The target is a nucleoid-associated protein of the YbaB/EbfC family from the Parcubacteria group. Its site is a largely helical surface, bordered by a short loop, where nonpolar side chains lie among lysines, arginine and glutamines.

Target sequence: MFNKLKQFKDLRDQAKKIQKQMEDEILEVAKDGIRIKINGANEILELDIEDRLLKEKERLILAIKKVFKDAVHEVQKKMAKRMMGSDINFDALKKLGL

Starting 66-residue minibinder: SESERELRNSPIGVAVRLRRAFAIILNSDDDEEVLSAFAELLELLGPYIREMKRIEGGEEGEEEEQ

Modelled complex:
Amino acid sequence: MFNKLKQFKDLRDQAKKIQKQMEDEILEVAKDGIRIKINGANEILELDIEDRLLKEKERLILAIKKVFKDAVHEVQKKMAKRMMGSDINFDALKKLGL
Amino acid sequence: SESERELRNSPIGVAVRLRRAFAIILNSDDDEEVLSAFAELLELLGPYIREMKRIEGGEEGEEEEQ
């Protein structure tokens, strides 16, 4: 039916808008001597490491994992906020079985 | 498998799933695939959406409980 086709087009247009907004969104997370700048597409834009961590390989690896985990969580929160403010029809999506 | 579920829910897994879901929504001509990708987005973002709704409701209700 024409209505289904228009619904999918509208949903895809809203998702495209959200993705573009997220690509332009820059988030900065700092933890344990590491600062990471990431965009909403989960692309790392900057990574700063305090010199003292360069002498402690295992500590550095753990710090990188922790800061990236936090950065991804911040992306998820920002993306969720934008989906709540969008016209995406969540009732139609819930019929797919969350 | 348990190992596959752990990888999917890792930070890297979440980042990959988000990117893949958006790519499908924007580029696929298969309506069922697009709907499945939207369901994936809701799975990944749902906890955060529910948390944000609870905070908005909690601000109104916190004064009543204590």

Binding was never measured, and all structures and outcomes here are computed predictions. Each step makes substitutions in the binder and is compared with the baseline, the best design so far.

Step 1, Ile25Trp/Phe38Gln, replaces a helix 2 residue touching target Arg12 and Ala15 and a helix 3 residue touching target Leu11, Ala15 and Leu93. Once the pair is introduced, the predicted interaction weakens greatly, and the baseline stays. No reliable complex emerges. Crowding by tryptophan or a polar amide in a nonpolar patch could each be responsible.

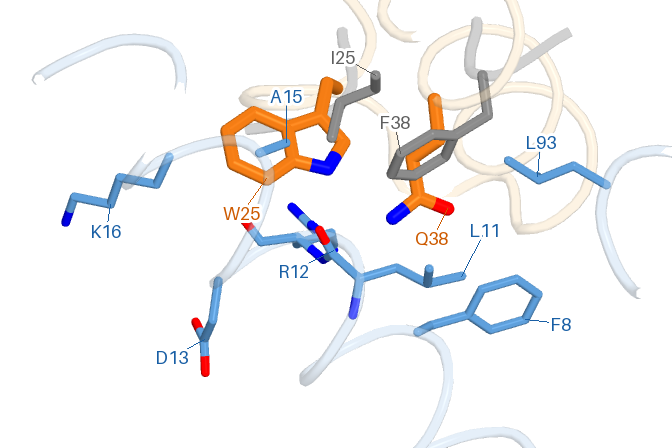
Ile25Trp/Phe38Gln near target Leu11, Arg12, Ala15 and Leu93, with old side chains gray, new ones orange and target residues blue. Each close-up shows one of several predicted models, with close polar atoms joined by dashes; a bond that most other predictions lack is treated as absent in the text.

Step 2, Ile25Arg/Ser28Glu, alters two residues whose backbones hydrogen-bond to target Arg12. With these substitutions, the modelled association deteriorates sharply, and neither is kept. The binder's placement becomes uncertain, perhaps because a positive charge now replaces nonpolar packing beside the target's arginine.

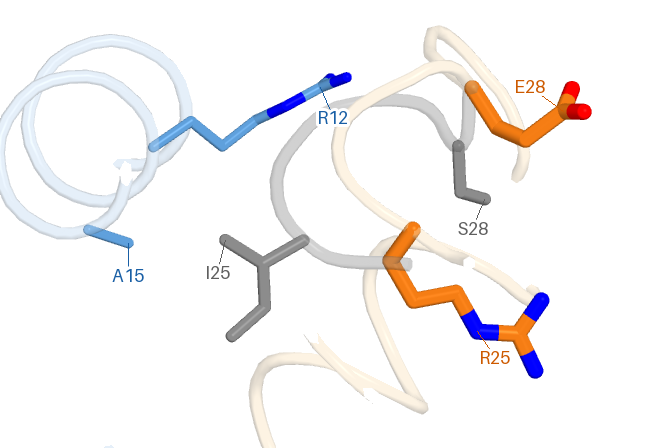
Ile25Arg/Ser28Glu near target Arg12 and Ala15.

Step 3, Ala15His/Leu35Phe/Leu44Gln, changes residues that contact target Asn42, Phe8 and, through the binder backbone, Gln76, respectively. The model indicates a far weaker interface, so the set is dropped. It offers no dependable geometry. Histidine may be too large to sit against the target loop, although its effect is not isolated.

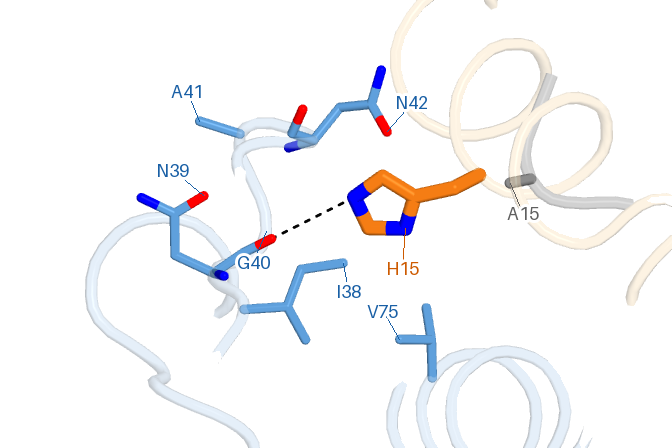
Ala15His near target Gly40, Ala41 and Asn42.

Step 4, Ile55Met/Glu62Asp, changes helix 3 and the following tail at positions without persistent target contact. Against the baseline, the variant is predicted to be a better binder, and both substitutions are carried forward. Neither new residue engages the target consistently, so the contacts do not explain the gain.

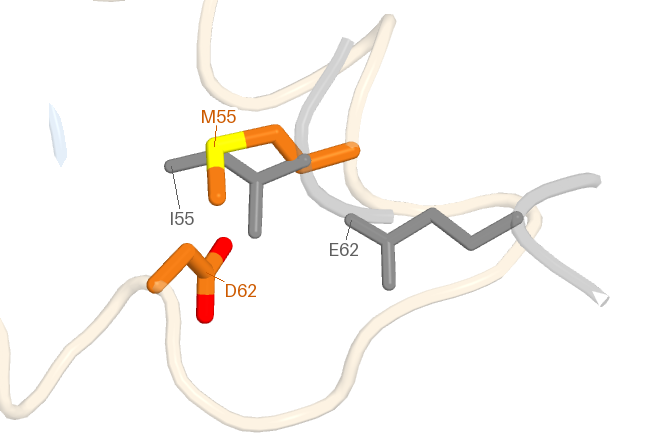
Ile55Met/Glu62Asp, with no target residue near enough to draw.

Step 5, Phe38Ile, removes the ring lying against target Leu11 and Leu93. Here the substitution lowers predicted binding steeply and is discarded. The binder can no longer be placed with confidence. Since isoleucine is also nonpolar, this patch probably needs the reach or flat shape of phenylalanine.

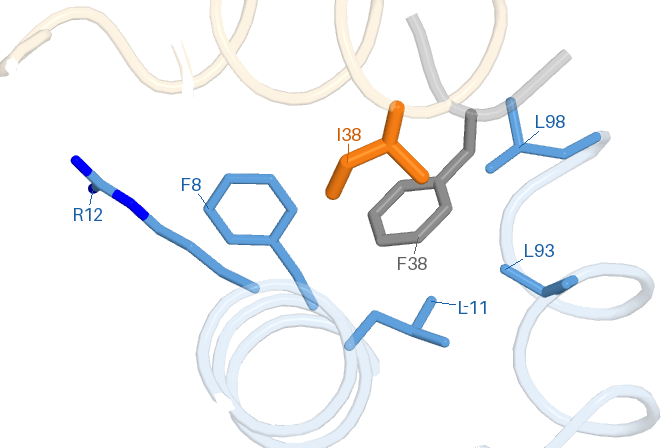
Phe38Ile near target Phe8, Leu11 and Leu93.

Step 6 is Ala39Ser/Ile49Leu/Glu51Leu, all in helix 3. Binder Ala39 grazes target Leu98, Ile49 touches target Ala80, Met84 and Phe90, and Glu51 has no steady partner. The predicted outcome is a large gain of affinity, making this the baseline. Ser39 hydrogen-bonds to the backbone of target Gly97, Leu49 retains only target Phe90, and Leu51 meets target Gln76, Lys77 and Ala80.

The binder also shifts. Its Leu18 reaches target Met22 and Ala41, and its Pro11 backbone bonds to target Asn42, while Pro11 leaves target Lys69 and Val14 leaves target Val72 and Gln76. A new polar anchor and additional nonpolar surface plausibly both contribute.

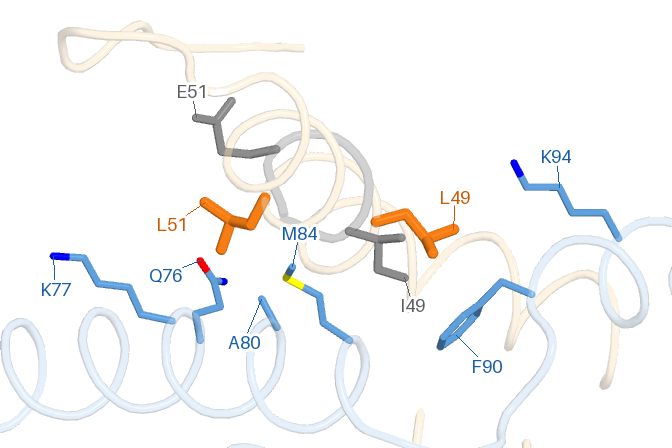
Ile49Leu/Glu51Leu near target Gln76, Lys77, Ala80, Met84 and Phe90.

Step 7, Tyr48Ile, replaces a helix 3 tyrosine that touches target Met22, Gln76, Met79 and Met83 and hydrogen-bonds to the backbone of target Gly40. Once isoleucine is introduced, the computed interaction strengthens, and the substitution is kept. Ile48 contacts target Gln76, Met79 and Ala80, while binder Leu45 picks up target Met22. A compact side chain may let the helices settle together well enough to outweigh the lost hydrogen bond.

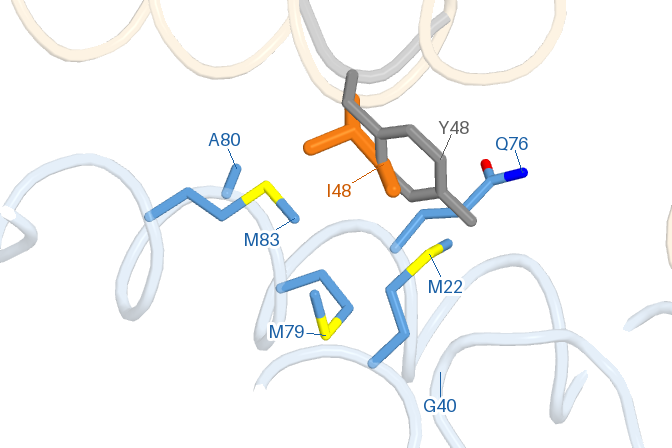
Tyr48Ile near target Met22, Gln76, Met79 and Ala80.

Step 8, Met55Ile, reverts a residue that by now rests on target Ala80, Lys81 and Met84. With this reversion, the modelled association seems to hold, and the baseline keeps methionine. Ile55 still touches target Lys81 and Met84, which apparently suffices, even though the salt bridge from binder Asp31 to target Lys4 also disappears.

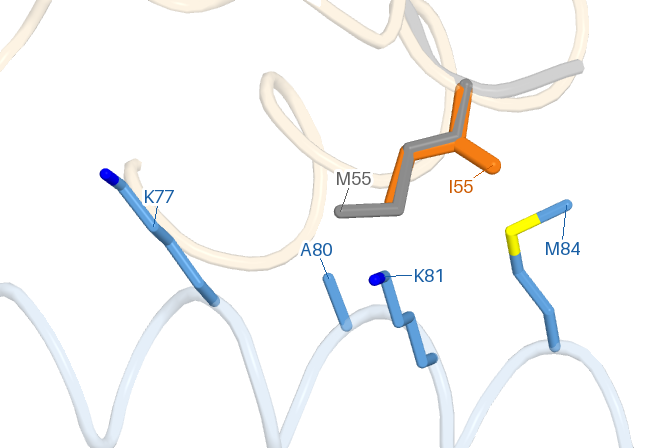
Met55Ile near target Ala80, Lys81 and Met84.

Step 9, Leu26Ala/Ile48Trp/Met55Trp, trims a helix 2 contact with target Arg12 and Lys16 and enlarges two residues facing the target helix around Ala80. The model predicts a much weaker interface, and the baseline stands. Without a trustworthy complex, lost packing cannot be distinguished from crowding by the tryptophans.

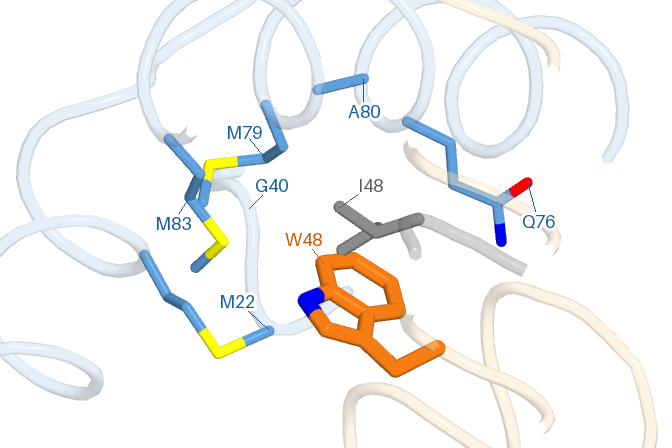
Ile48Trp near target Gln76, Met79, Ala80 and Met83.

Step 10, Pro47Val/Glu56Gln, changes helix 3 residues that only brush target Gln76 and Met84, respectively. Relative to the baseline, the pair is predicted to give a far poorer binder and is not retained. No clear binding mode remains. Such marginal contacts do not explain the loss, though removing proline might alter the shape of the helix.

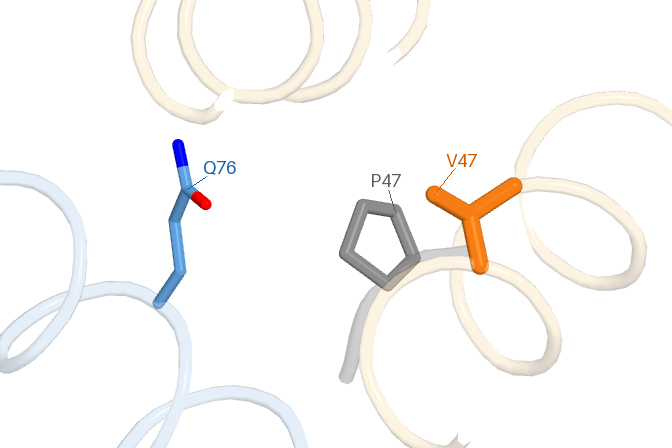
Pro47Val beside target Gln76.

Step 11 is Pro11Glu/Leu26Met/Leu35Ala. Binder Pro11 contacts target Asn42, Phe68 and Val72, Leu26 lies on target Arg12 and Lys16, and Leu35 covers target Phe8. Here the substitutions lower expected binding and are set aside. Glu11 preserves the proline's contacts, Met26 trades target Arg12 for Ala15, and Ala35 scarcely reaches target Phe8. Uncovering that aromatic ring is a plausible cause, but the other changes may contribute.

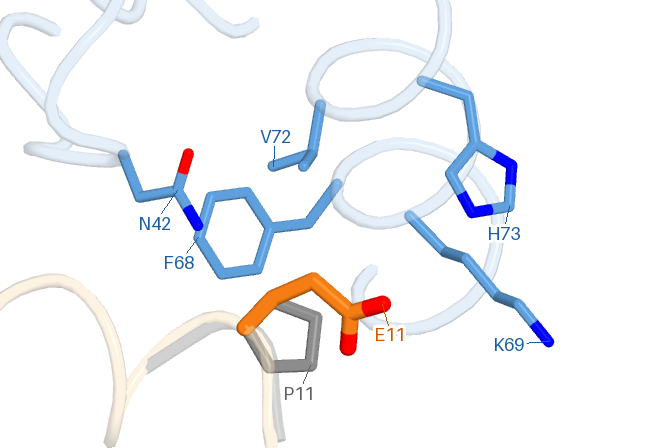
Pro11Glu near target Asn42, Phe68 and Val72.

Step 12, Ala15Ser/Phe22Thr, changes the helix 2 alanine beside target Asn42 and the ring spanning target Ala15, Ile18, Gln19 and Met22. The prediction is a large loss of affinity, so the baseline is unchanged. The bound arrangement is unresolved. Small, polar threonine probably cannot cover the ring's footprint, although serine may share the blame.

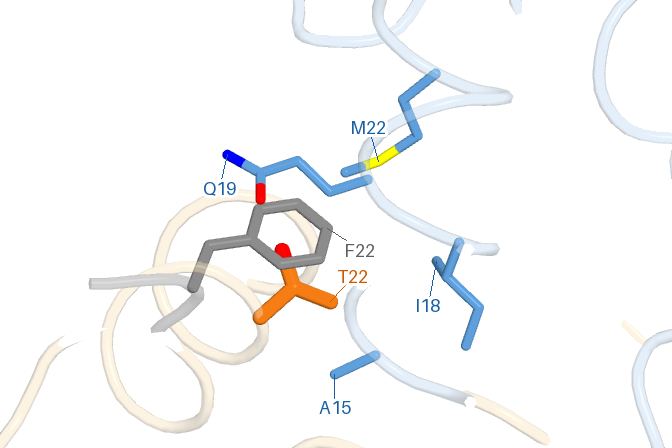
Phe22Thr near target Ala15, Ile18, Gln19 and Met22.

Step 13, Ser39Ala, removes the hydroxyl that bonds to the backbone of target Gly97. Once alanine is restored, the predicted interaction weakens greatly, and serine stays. Ala39 merely skims target Leu98. This single reversion suggests that the hydrogen bond matters and that serine contributed to the gain in step 6.

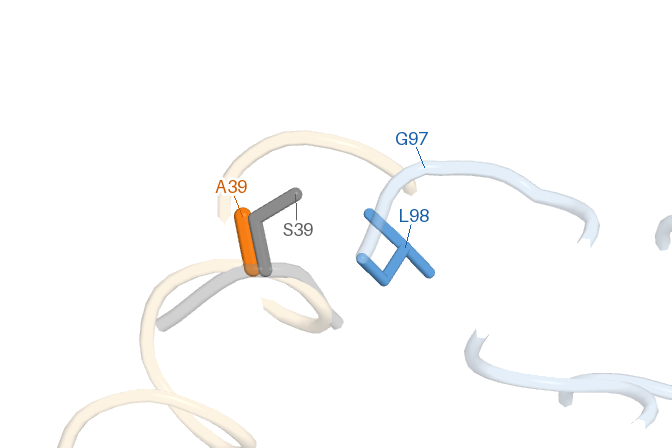
Ser39Ala near target Gly97 and Leu98.

Step 14, Leu41Ala/Met55Val, shortens two helix 3 residues, one in light contact with target Ala15 and Ile18, the other against target Ala80, Lys81 and Met84. With both shortened, the computed association deteriorates severely, and the pair is rejected. New contacts cannot be assigned reliably. Leu41 may support neighboring binder side chains, or valine may be too short at position 55.

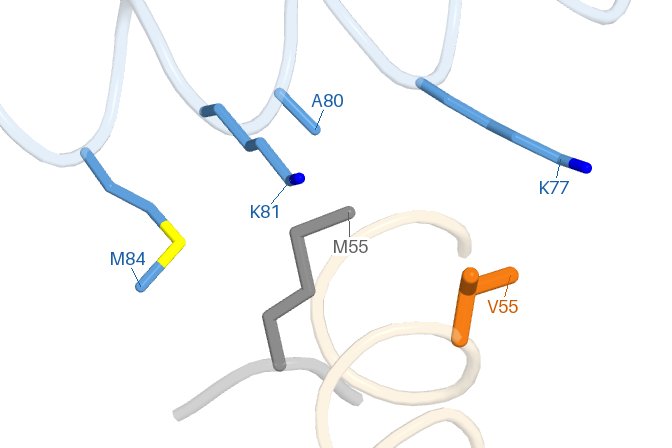
Met55Val near target Ala80, Lys81 and Met84.

Step 15, Met55Ile/Glu56Met, changes the same methionine and the adjacent glutamate, which grazes target Met84. According to the model, the interface becomes far weaker, and the baseline remains. No convincing complex forms. Because Met55Ile alone is tolerated, the result points to Glu56Met or to the combination, for reasons the contacts do not reveal.

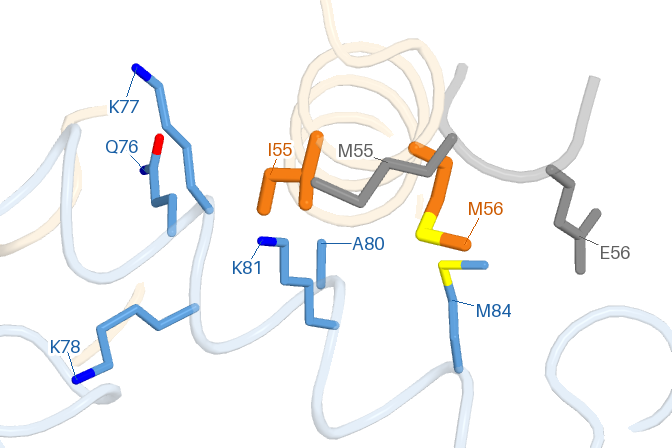
Met55Ile/Glu56Met near target Lys77, Ala80, Lys81 and Met84.

Step 16, Pro11Gln/Leu42Ala/Met55Asp, alters the proline against target Phe68 and Val72, the leucine against target Leu93 and Lys94, and the methionine against target Ala80, Lys81 and Met84. Compared with the baseline, this variant is predicted to bind far more poorly and is discarded. Its position on the target is undetermined. Lost leucine packing and a carboxylate beside nonpolar residues are both possible causes.

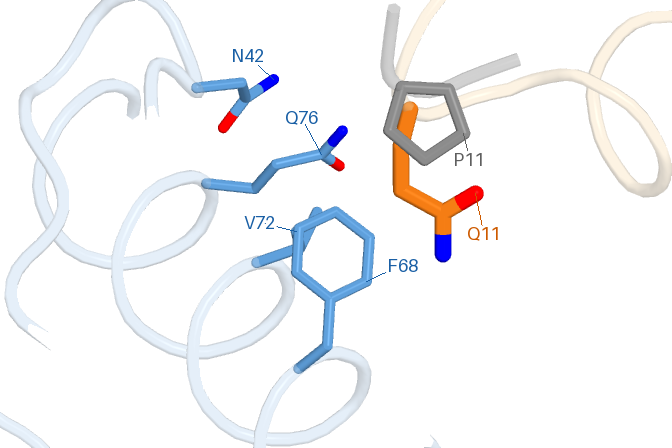
Pro11Gln near target Asn42, Phe68 and Val72.

The best design is the one reached in step 7, carrying Ala39Ser/Tyr48Ile/Ile49Leu/Glu51Leu/Ile55Met/Glu62Asp. Its interface is modelled with confidence, and it is predicted to bind far better than the starting design.

Final sequence: SESERELRNSPIGVAVRLRRAFAIILNSDDDEEVLSAFSELLELLGPILRLMKRMEGGEEGDEEEQ

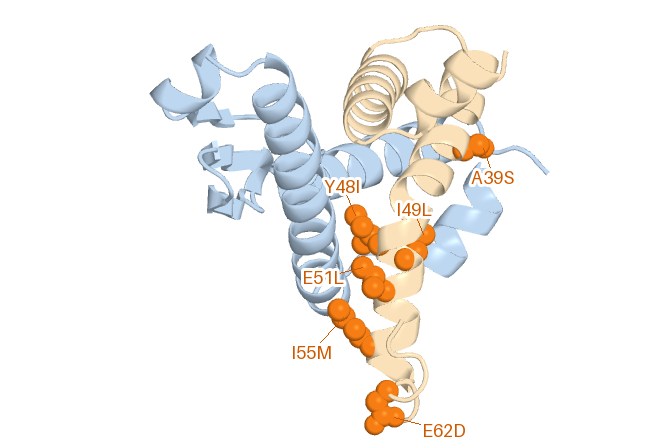
The whole final complex, with the target pale blue, the binder pale orange and side chains that differ from the start as orange spheres.

The predictions favor a binder that presents two largely nonpolar helical faces with a few polar anchors. On helix 2, Phe22 covers the target patch around Ile18 and Met22, Ile25 and Leu26 lie along target Arg12, small Ala15 fits against target Asn42, and Arg19 pairs with target Glu43, although none of these positions is tested alone. On helix 3, single substitutions support an aromatic ring at 38 against target Leu11 and Leu93, a serine hydroxyl at 39 for the backbone of target Gly97, and compact isoleucine over tyrosine at 48. Position 55 accepts methionine or isoleucine, and leucines at 35, 42, 45, 49 and 51 extend the packing.

The predictions disfavor removing the ring at 38 or the hydroxyl at 39. Less certainly, since the evidence comes from combined substitutions, they also disfavor trimming interface leucines to alanine, placing bulky or charged side chains at nonpolar contacts, and replacing binder Pro47 or Glu56 merely because they hardly touch the target.